Substitutions in a minibinder against pyruvate:ferredoxin oxidoreductase

The binder covers an exposed strand edge, with its flanking helices and loops, on bacterial pyruvate:ferredoxin (flavodoxin) oxidoreductase. All structures and binding effects here are computed predictions, not experimental findings.

The target sequence, possibly a single domain of the enzyme: MPKKDLGLLAMTYGNIYVAKVAMGANTNQTVKAFVEAEAYPGPSLIIAYSHCIAHGINMTLGHQEQKKAVACGHWPLYRFDPRLTEQGKNPLQLDSKAPTIEFEEYAYGENRYRTLKQSKPEAAAKLIKLASNDAVKRYALMEQLANLNCDK

The starting minibinder, 63 residues long: DREEALALVQEIFPDISPEEVDLEYYDEETNIYVARLGDYLIIIRKDPGNDDKFILVIIQPGN

Co-folded model of the target and the binder:
């Protein structure tokens, strides 16, 4: 499986409703995304954050980690509704704010990053710095896309 | 049906190869597929009244 941004990729393919959600970070936004997807006359993709991986169904566990993922910009919350284009509006609606914490604060709450730090601390530090830069850049890209003026 | 699950995934991600999708479960009464897309668990629910409408949920870890 490629490690590309699946939401961004899906947005380029056509008439697909796309949402990225984290129930533990913002329950109201999650509900709104599912309601809009249920109403959308076509395929919908919802990318849901999971903290616990045992069965992948437990979307509400680890809400503190979900809040950090959103707050550091790693997990932007958004809804992409192609129907808005018909109204002359930008189809992309960004539902999360600019980063307020560093990626490192989020990263060491996740087991995979803690494991790397324990086994290869210098490699972990380099990867965390690169991932932090990537998270900031990805959020900034989403923010610019959501702010595009579709009536000009 | 594994072929149907693959087809639904490919409507969203056309370049996904067949070996990346592994159907784990299908419930005829609810029209729900539970599958894997690579390492991700996915849940697909087809609309009972509209063959062109479905919701694909990808359960994705923080990265």
């Amino acid at each position: 499986m490629p490690k590309k941004d699946l939401g961004l990729l899906a947005m380029t393919y056509g008439n697909i409703y796309v949402a990225k959600v984290a129930m533990g970070a913002n329950t109201n936004q999650t509900v709104k995304a599912f309601v809009e997807a249920e109403a959308y006359p076509g395929p919908s993709l919802i990318i849901a954050y999971s903290h616990c991986i045992a069965h992948g169904i437990n979307m509400t566990l680890g809400h503190q980690e979900q809040k950090k993922a959103v707050a550091c910009g790693h997990w932007p919350l958004y809804r992409f509704d192609p129907r808005l284009t018909e109204q002359g509006k930008n189809p992309l609606q960004l539902d999360s704010k600019a980063p307020t914490i560093e990626f490192e604060e989020y990263a060491y709450g996740e087991n995979r990053y803690r494991t790397l730090k324990q086994s290869k601390p210098e490699a972990a530090a380099k990867l965390i710095k690169l991932a932090s830069n990537d998270a900031v850049k990805r959020y900034a890209l989403m923010e610019q896309l959501a702010n595009l003026n579709c009536d000009k | 049906d594994r072929e149907e699950a693959l087809a639904l995934v490919q409507e969203i991600f056309p370049d996904i190869s067949p070996e990346e999708v592994d159907l784990e479960y299908y419930d005829e009464e609810t029209n729900i597929y539970v599958a894997r897309l690579g390492d991700y668990l996915i849940i697909i629910r087809k609309d009972p009244g509209n063959d062109d409408k479905f919701i694909l949920v990808i359960i994705q870890p923080g990265n």

Target residues are always labelled as such; all others are the binder's. The binder's fourth strand, Phe54 to Gln60, pairs through backbone hydrogen bonds with target Ser44 to Ser50. Nearby, Ile12 in the first helix and the loop residues Phe13 and Pro14 cover a hydrophobic patch of target Leu6, Tyr13, Ile16 and Leu45. Each mutant is built from, and compared with, the best design so far, called the template.

The Leu56→Met, Ile59→Phe mutant is a keeper, predicted to bind better. In the pairing strand, Met56 retains the backbone bonds and reaches target Leu45, while Phe59 rests on target Ala48, which isoleucine only grazed. Ile12 also gains target Pro43. Extra nonpolar burial from either substitution may explain the gain, and both enter the template.

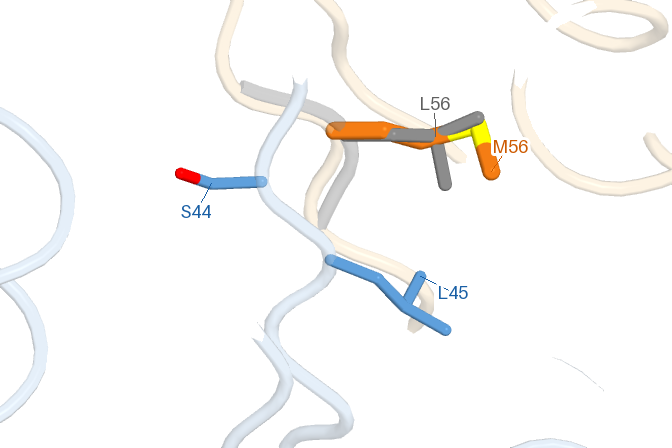
Leu56→Met beside target Ser44 and Leu45, with the old side chain gray, the new one orange and target residues blue. Here and below, any dashes link polar atoms that lie close in one sampled model; a bond that most other predictions lack is treated as absent in the text.

With Ile12→Leu and Phe59→Ser, predicted affinity is lower than the template's. Leu12 gains a backbone hydrogen bond to target Tyr13 but leaves target Pro43, and the small, polar Ser59 hardly reaches target Ala48. Phe13 and Pro14 lose packing too, suggesting a looser hydrophobic fit.

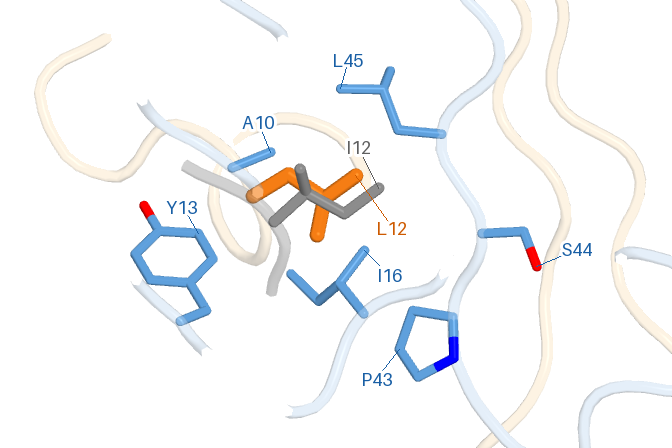
Ile12→Leu among target Tyr13, Ile16, Pro43 and Leu45.

After the loop substitutions Pro14→Val, Asp15→Asn and Asp52→Asn, the modelled interface is far less stable. Position 14 trades packing on target Tyr13 for a backbone bond to target Lys4, and Ile12 comes off its patch. Neither aspartate made much contact, so losing proline's rigidity is a plausible cause.

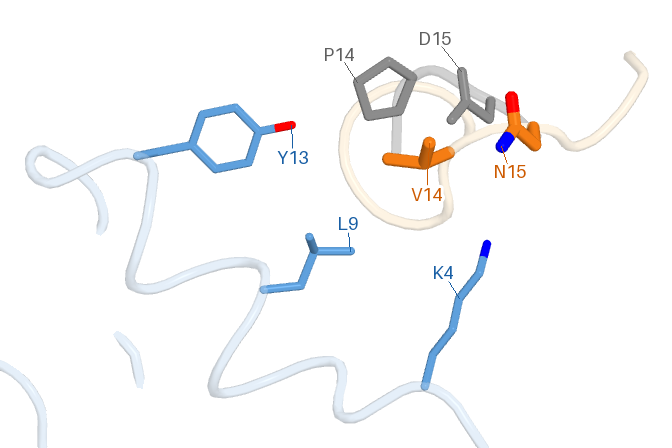
Pro14→Val and Asp15→Asn near target Lys4, Leu9 and Tyr13, with the old binder overlaid on the new pose.

The Ile12→Leu, Phe54→Asn mutant is expected to associate less readily. Asn54 preserves that position's contacts, but Leu12 holds only target Leu45, and Phe13 and Pro14 again lose packing. The patch may prefer isoleucine's branching.

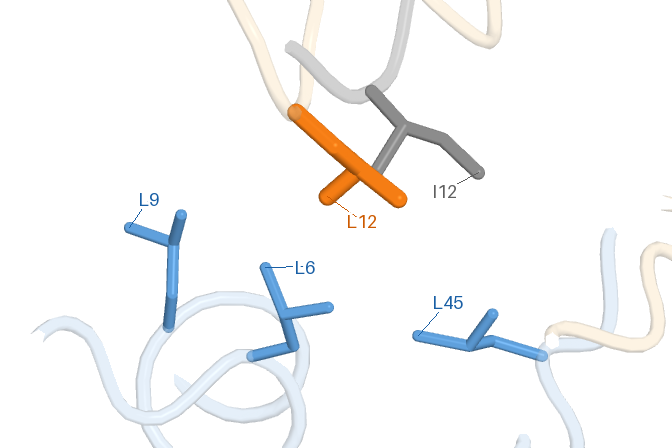
Ile12→Leu near target Leu6, Leu9 and Leu45, with the old binder overlaid on the new pose.

The Glu11→Phe, Gly62→Tyr mutant is dropped, as it is predicted to bind worse. Helix position 11, previously peripheral, now meets target Pro43. In the tail, Tyr62 lies against target Glu110 and Arg112 and bonds to target Ser50, but forfeits glycine's backbone bonds to target His74 and Tyr106, perhaps a poor exchange.

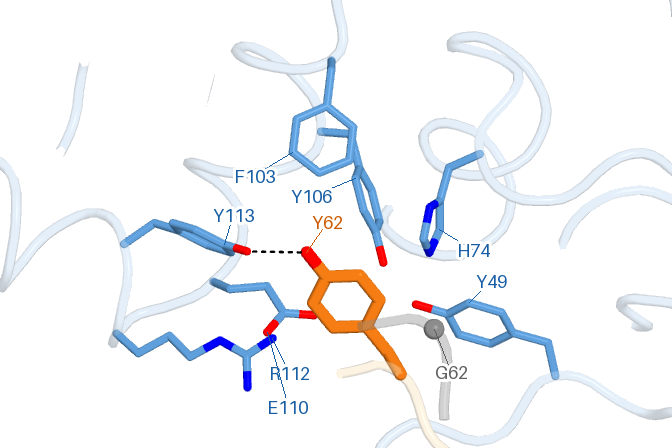
Gly62→Tyr among target His74, Tyr106, Glu110 and Arg112.

With Asp15→Leu, Asp52→Tyr and Asn63→Asp, computed affinity is far lower. The original loop residues only brush the target, and the mutant cannot be placed reliably, so contacts offer no explanation.

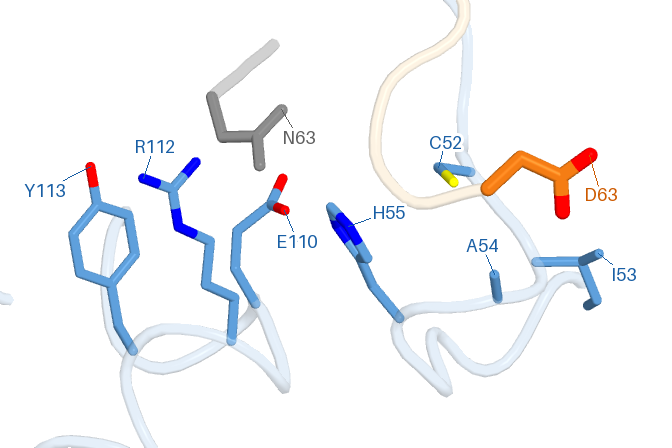
Asn63→Asp near target Glu110, Arg112 and Tyr113, with the mutant overlaid on the template's pose.

After Asp39→Glu and Asp52→Gly, the modelled interface is about as stable as before. Both loop positions stay marginal. Leu41 and Phe59 pick up packing on target Ile57 without evident benefit, and the template stands.

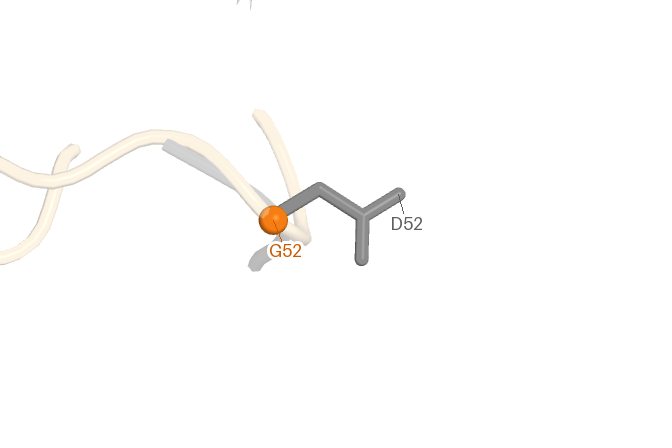
Asp52→Gly, with no target residue close enough to draw.

The Ile12→Gln, Asp15→Ser, Phe54→Leu mutant is expected to associate far less readily. Gln12 loses isoleucine's packing, Ser15 remains peripheral, and Leu54 keeps its backbone bond but releases target Pro43. A polar amide probably suits the hydrophobic patch poorly, though its effect is not isolated.

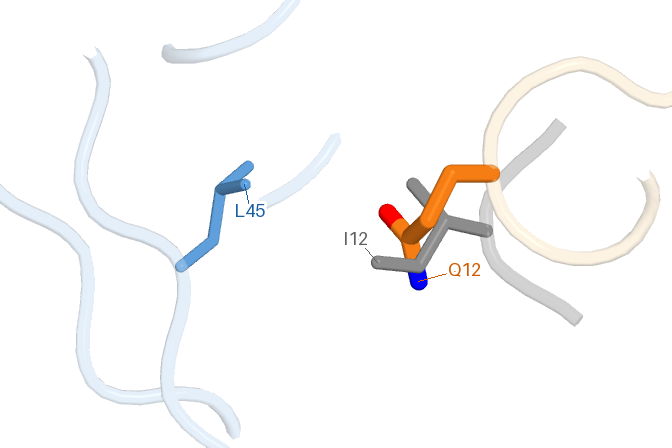
Ile12→Gln near target Leu45, with the old binder overlaid on the new pose.

The Glu29→Arg, Asp52→Gly, Phe59→Leu mutant brings no clear predicted gain or loss. Loop positions 29 and 52 make little or no contact either way. Leu59 largely gives up target Ala48, hinting that the phenylalanine ring is dispensable.

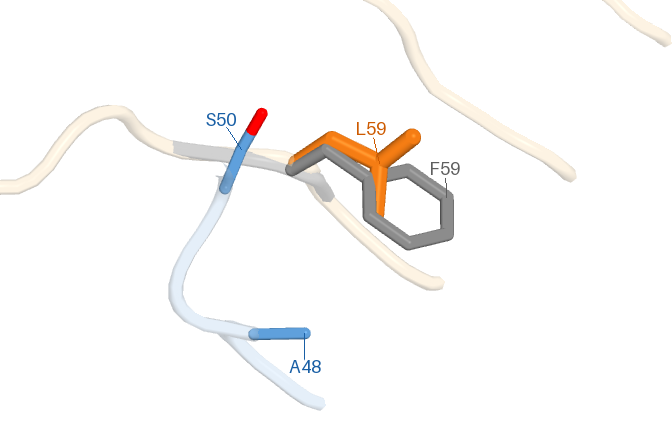
Phe59→Leu beside target Ala48 and Ser50.

With Glu11→Trp and Phe54→Tyr, predicted affinity is lower. Tyr54 makes the same contacts as phenylalanine. Trp11 settles on target Tyr13 and Ile16 while Ile12 loses its packing, so the bulky ring may be displacing its neighbour.

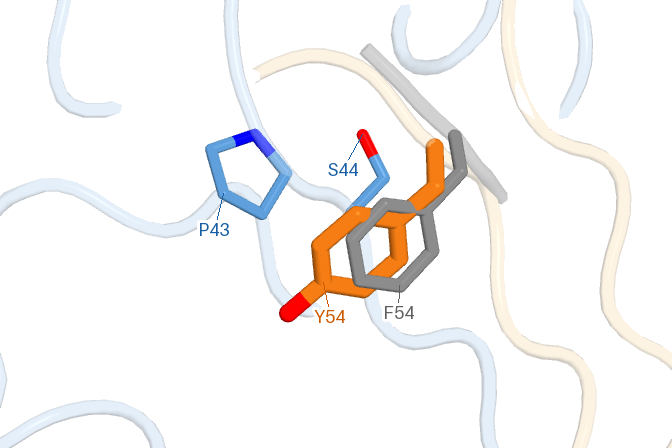
Phe54→Tyr beside target Pro43 and Ser44.

After Asp15→Asn, Ile55→Arg and Phe59→Leu, the interface is predicted to be about as stable. Asn15 makes no lasting contact, and Leu59 makes little. Strand position 55 exchanges target Ala37, Glu38, Ser44 and Ile46 for target Phe34, where arginine's long aliphatic stem may compensate. The template stays.

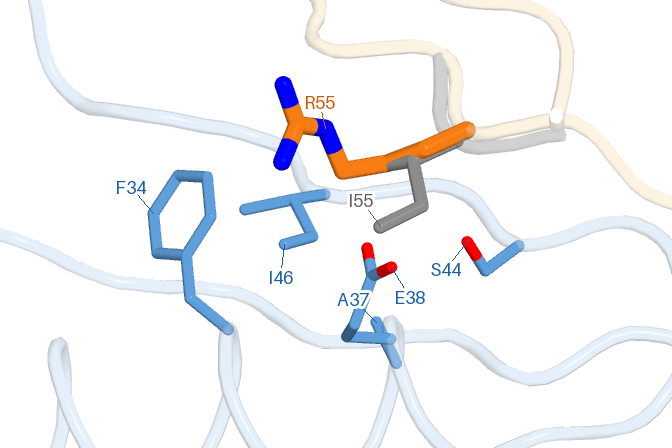
Ile55→Arg among target Phe34, Ala37, Glu38 and Ile46.

The Pro14→Leu, Lys53→Val, Gly62→Tyr mutant is expected to associate far less readily. Position 14 shifts from target Tyr13 to target Leu9, and Ile12 detaches, as it did with Val14. Loop residue Val53 lacks lysine's hydrogen bond to the backbone of target Glu38. Tyr62 packs broadly but again sacrifices glycine's bonds. Any of these losses could contribute.

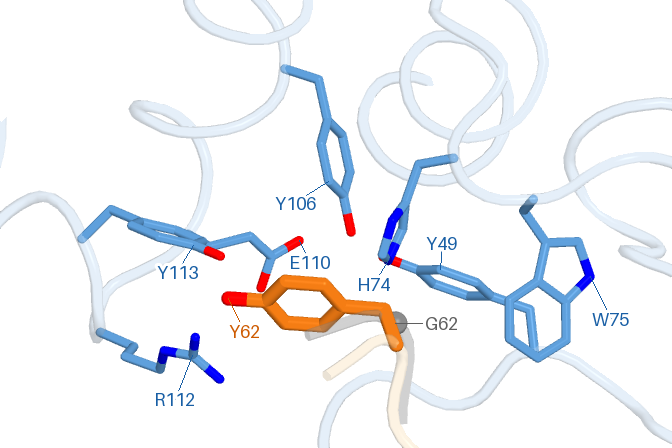
Gly62→Tyr among target Tyr49, His74, Tyr106, Glu110 and Tyr113.

The Glu11→Arg, Gln60→Glu, Gly62→Pro mutant is a keeper, with better predicted binding. Arg11 stays peripheral, and Glu60 retains glutamine's contacts. Pro62 nestles against target Tyr49 and Trp75, keeping the bond to target His74 though not to target Tyr106. Pro61 now bonds to target Lys3, and Asn63 to target Tyr106 and Tyr113. Proline plausibly orders the tail, although the charge changes may also help. All three substitutions enter the template.

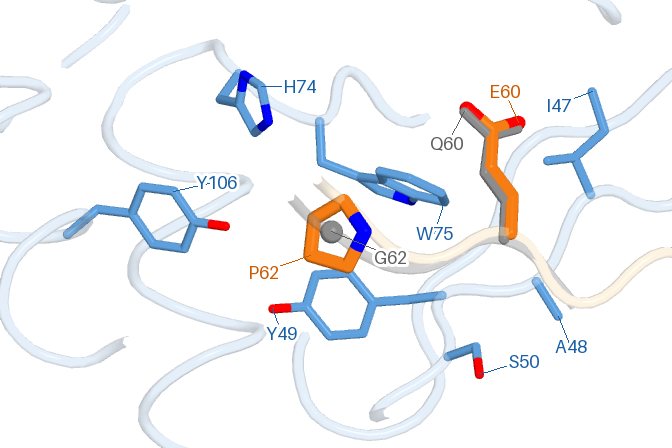
Gln60→Glu and Gly62→Pro among target Ile47, Tyr49, His74 and Trp75.

With Phe54→Leu and Asn63→Gln, computed affinity is far below the new template's. Leu54 keeps its contacts, but Gln63 loses the bonds to target Tyr106 and Tyr113, and Pro61 and Pro62 loosen. The longer amide may not fit, though a cost from Leu54 cannot be excluded.

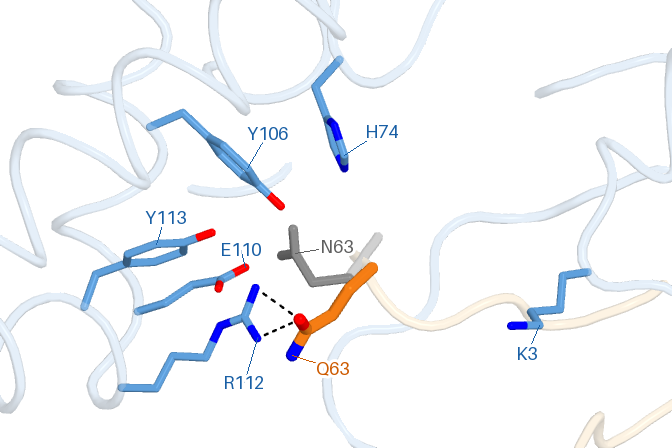
Asn63→Gln near target Tyr106, Arg112 and Tyr113.

After Asp22→Glu, Tyr40→Asn and Asp52→Gly, modelled stability is about the same. Position 22, in the first strand, stays off the target, and position 52 only skims it. The third strand loses Tyr40's contact with target Leu6, which therefore seems expendable.

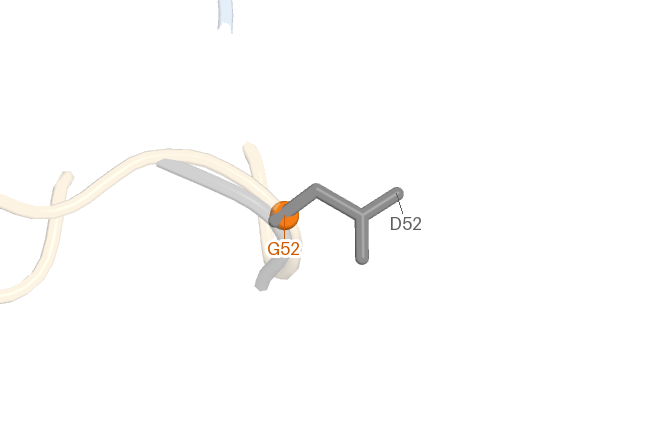
Asp52→Gly, with no target residue within drawing range.

The Pro14→Ile, Ile55→Leu, Glu60→Gly mutant is expected to associate far less readily. Ile14 still meets target Tyr13, and Leu55 swaps target Ala37 and Glu38 for target Phe34. Gly60 keeps the strand pairing but has no side chain to lay on target Ile47 and Trp75. Its flexibility may explain why the tail loses bonds to target Lys3, His74 and Tyr106.

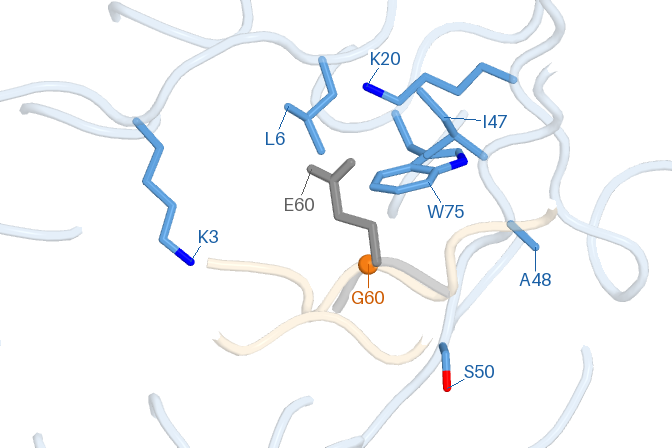
Glu60→Gly near target Ile47, Ala48, Ser50 and Trp75.

The Phe13→Leu, Lys53→Arg, Ile55→Met mutant is dropped for weaker predicted binding. The smaller Leu13 retains target Leu6 but loses target Leu9 and Leu45. Arg53 adds a bond to the backbone of target Tyr40, and Met55 trades target Ser44 and Ile46 for target Phe34. Thinner coverage of the hydrophobic patch is a likely cost.

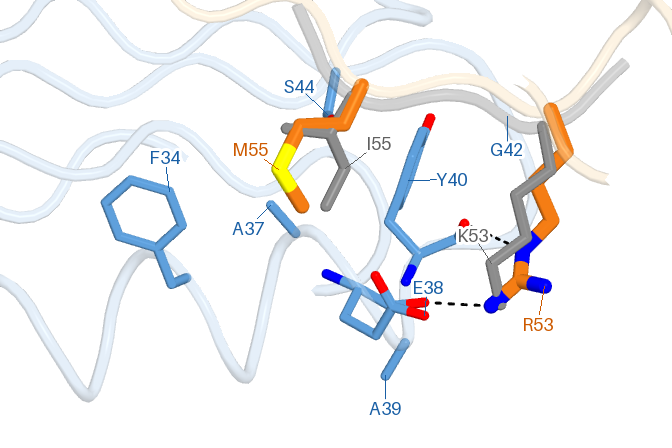
Ile55→Met and Lys53→Arg near target Phe34, Ala37, Glu38 and Tyr40.

With Lys53→Val and Met56→Gln, predicted affinity is far lower. Val53 touches target Pro41 instead of bonding to target Glu38. Gln56 keeps methionine's contacts but sets a polar group against target Leu45. Either could be costly, and the tail's hold also loosens.

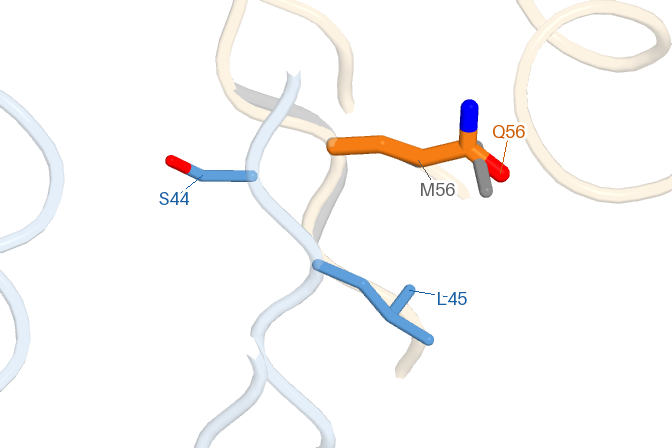
Met56→Gln beside target Ser44 and Leu45.

After Met56→Leu and Pro62→Leu, the modelled interface is far less stable. Leu56 no longer reaches target Leu45, and Leu62 keeps target Tyr49 but loses target His74 and Trp75. Glu60 and Pro61 lose backbone bonds as well, consistent with proline holding the strand's end in place.

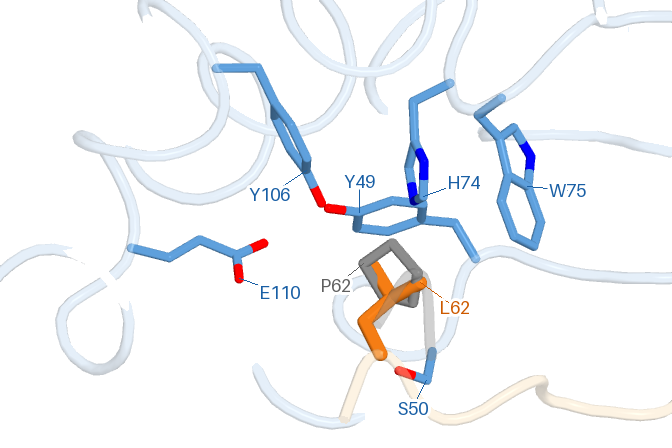
Pro62→Leu among target Tyr49, Ser50, His74 and Trp75.

The best design overall carries Glu11→Arg, Leu56→Met, Ile59→Phe, Gln60→Glu and Gly62→Pro. It has a confidently modelled interface and is predicted to bind better than the starting design.

Its sequence: DREEALALVQRIFPDISPEEVDLEYYDEETNIYVARLGDYLIIIRKDPGNDDKFIMVIFEPPN

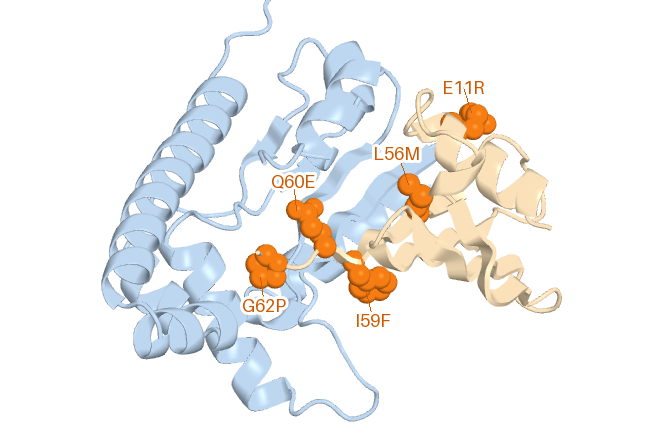
The final complex, with the target pale blue, the binder pale orange and side chains that differ from the start as orange spheres.

The predictions favor a binder that pairs residues 54 to 60 with the target's strand edge and is anchored at both ends. Because substitutions always come in groups, preferences at single positions remain inferences. At one end, branched Ile12, aromatic Phe13 and rigid Pro14 cover the hydrophobic patch, while a long hydrogen-bond donor at 53 reaches the backbone of target Glu38. Along the strand, the favored choices are phenylalanine at 54, nonpolar methionine at 56, and a side chain at 60 long enough to cover target Ile47 and Trp75. Val57 and Ile58 add hydrophobic packing but are untested. At the other end, Pro62 sits against target aromatic rings, and the short amide of Asn63 bonds to target tyrosines.

Positions 22, 29, 39, 40, 52, 55 and 59 tolerate at least some change. The predictions argue against large aromatics at 11, polar residues at 12 or 56, glycine at 60, bulky residues at 62, valine at 53, and replacing Pro14 or Asn63. New contacts tend not to pay when they dislodge either anchor.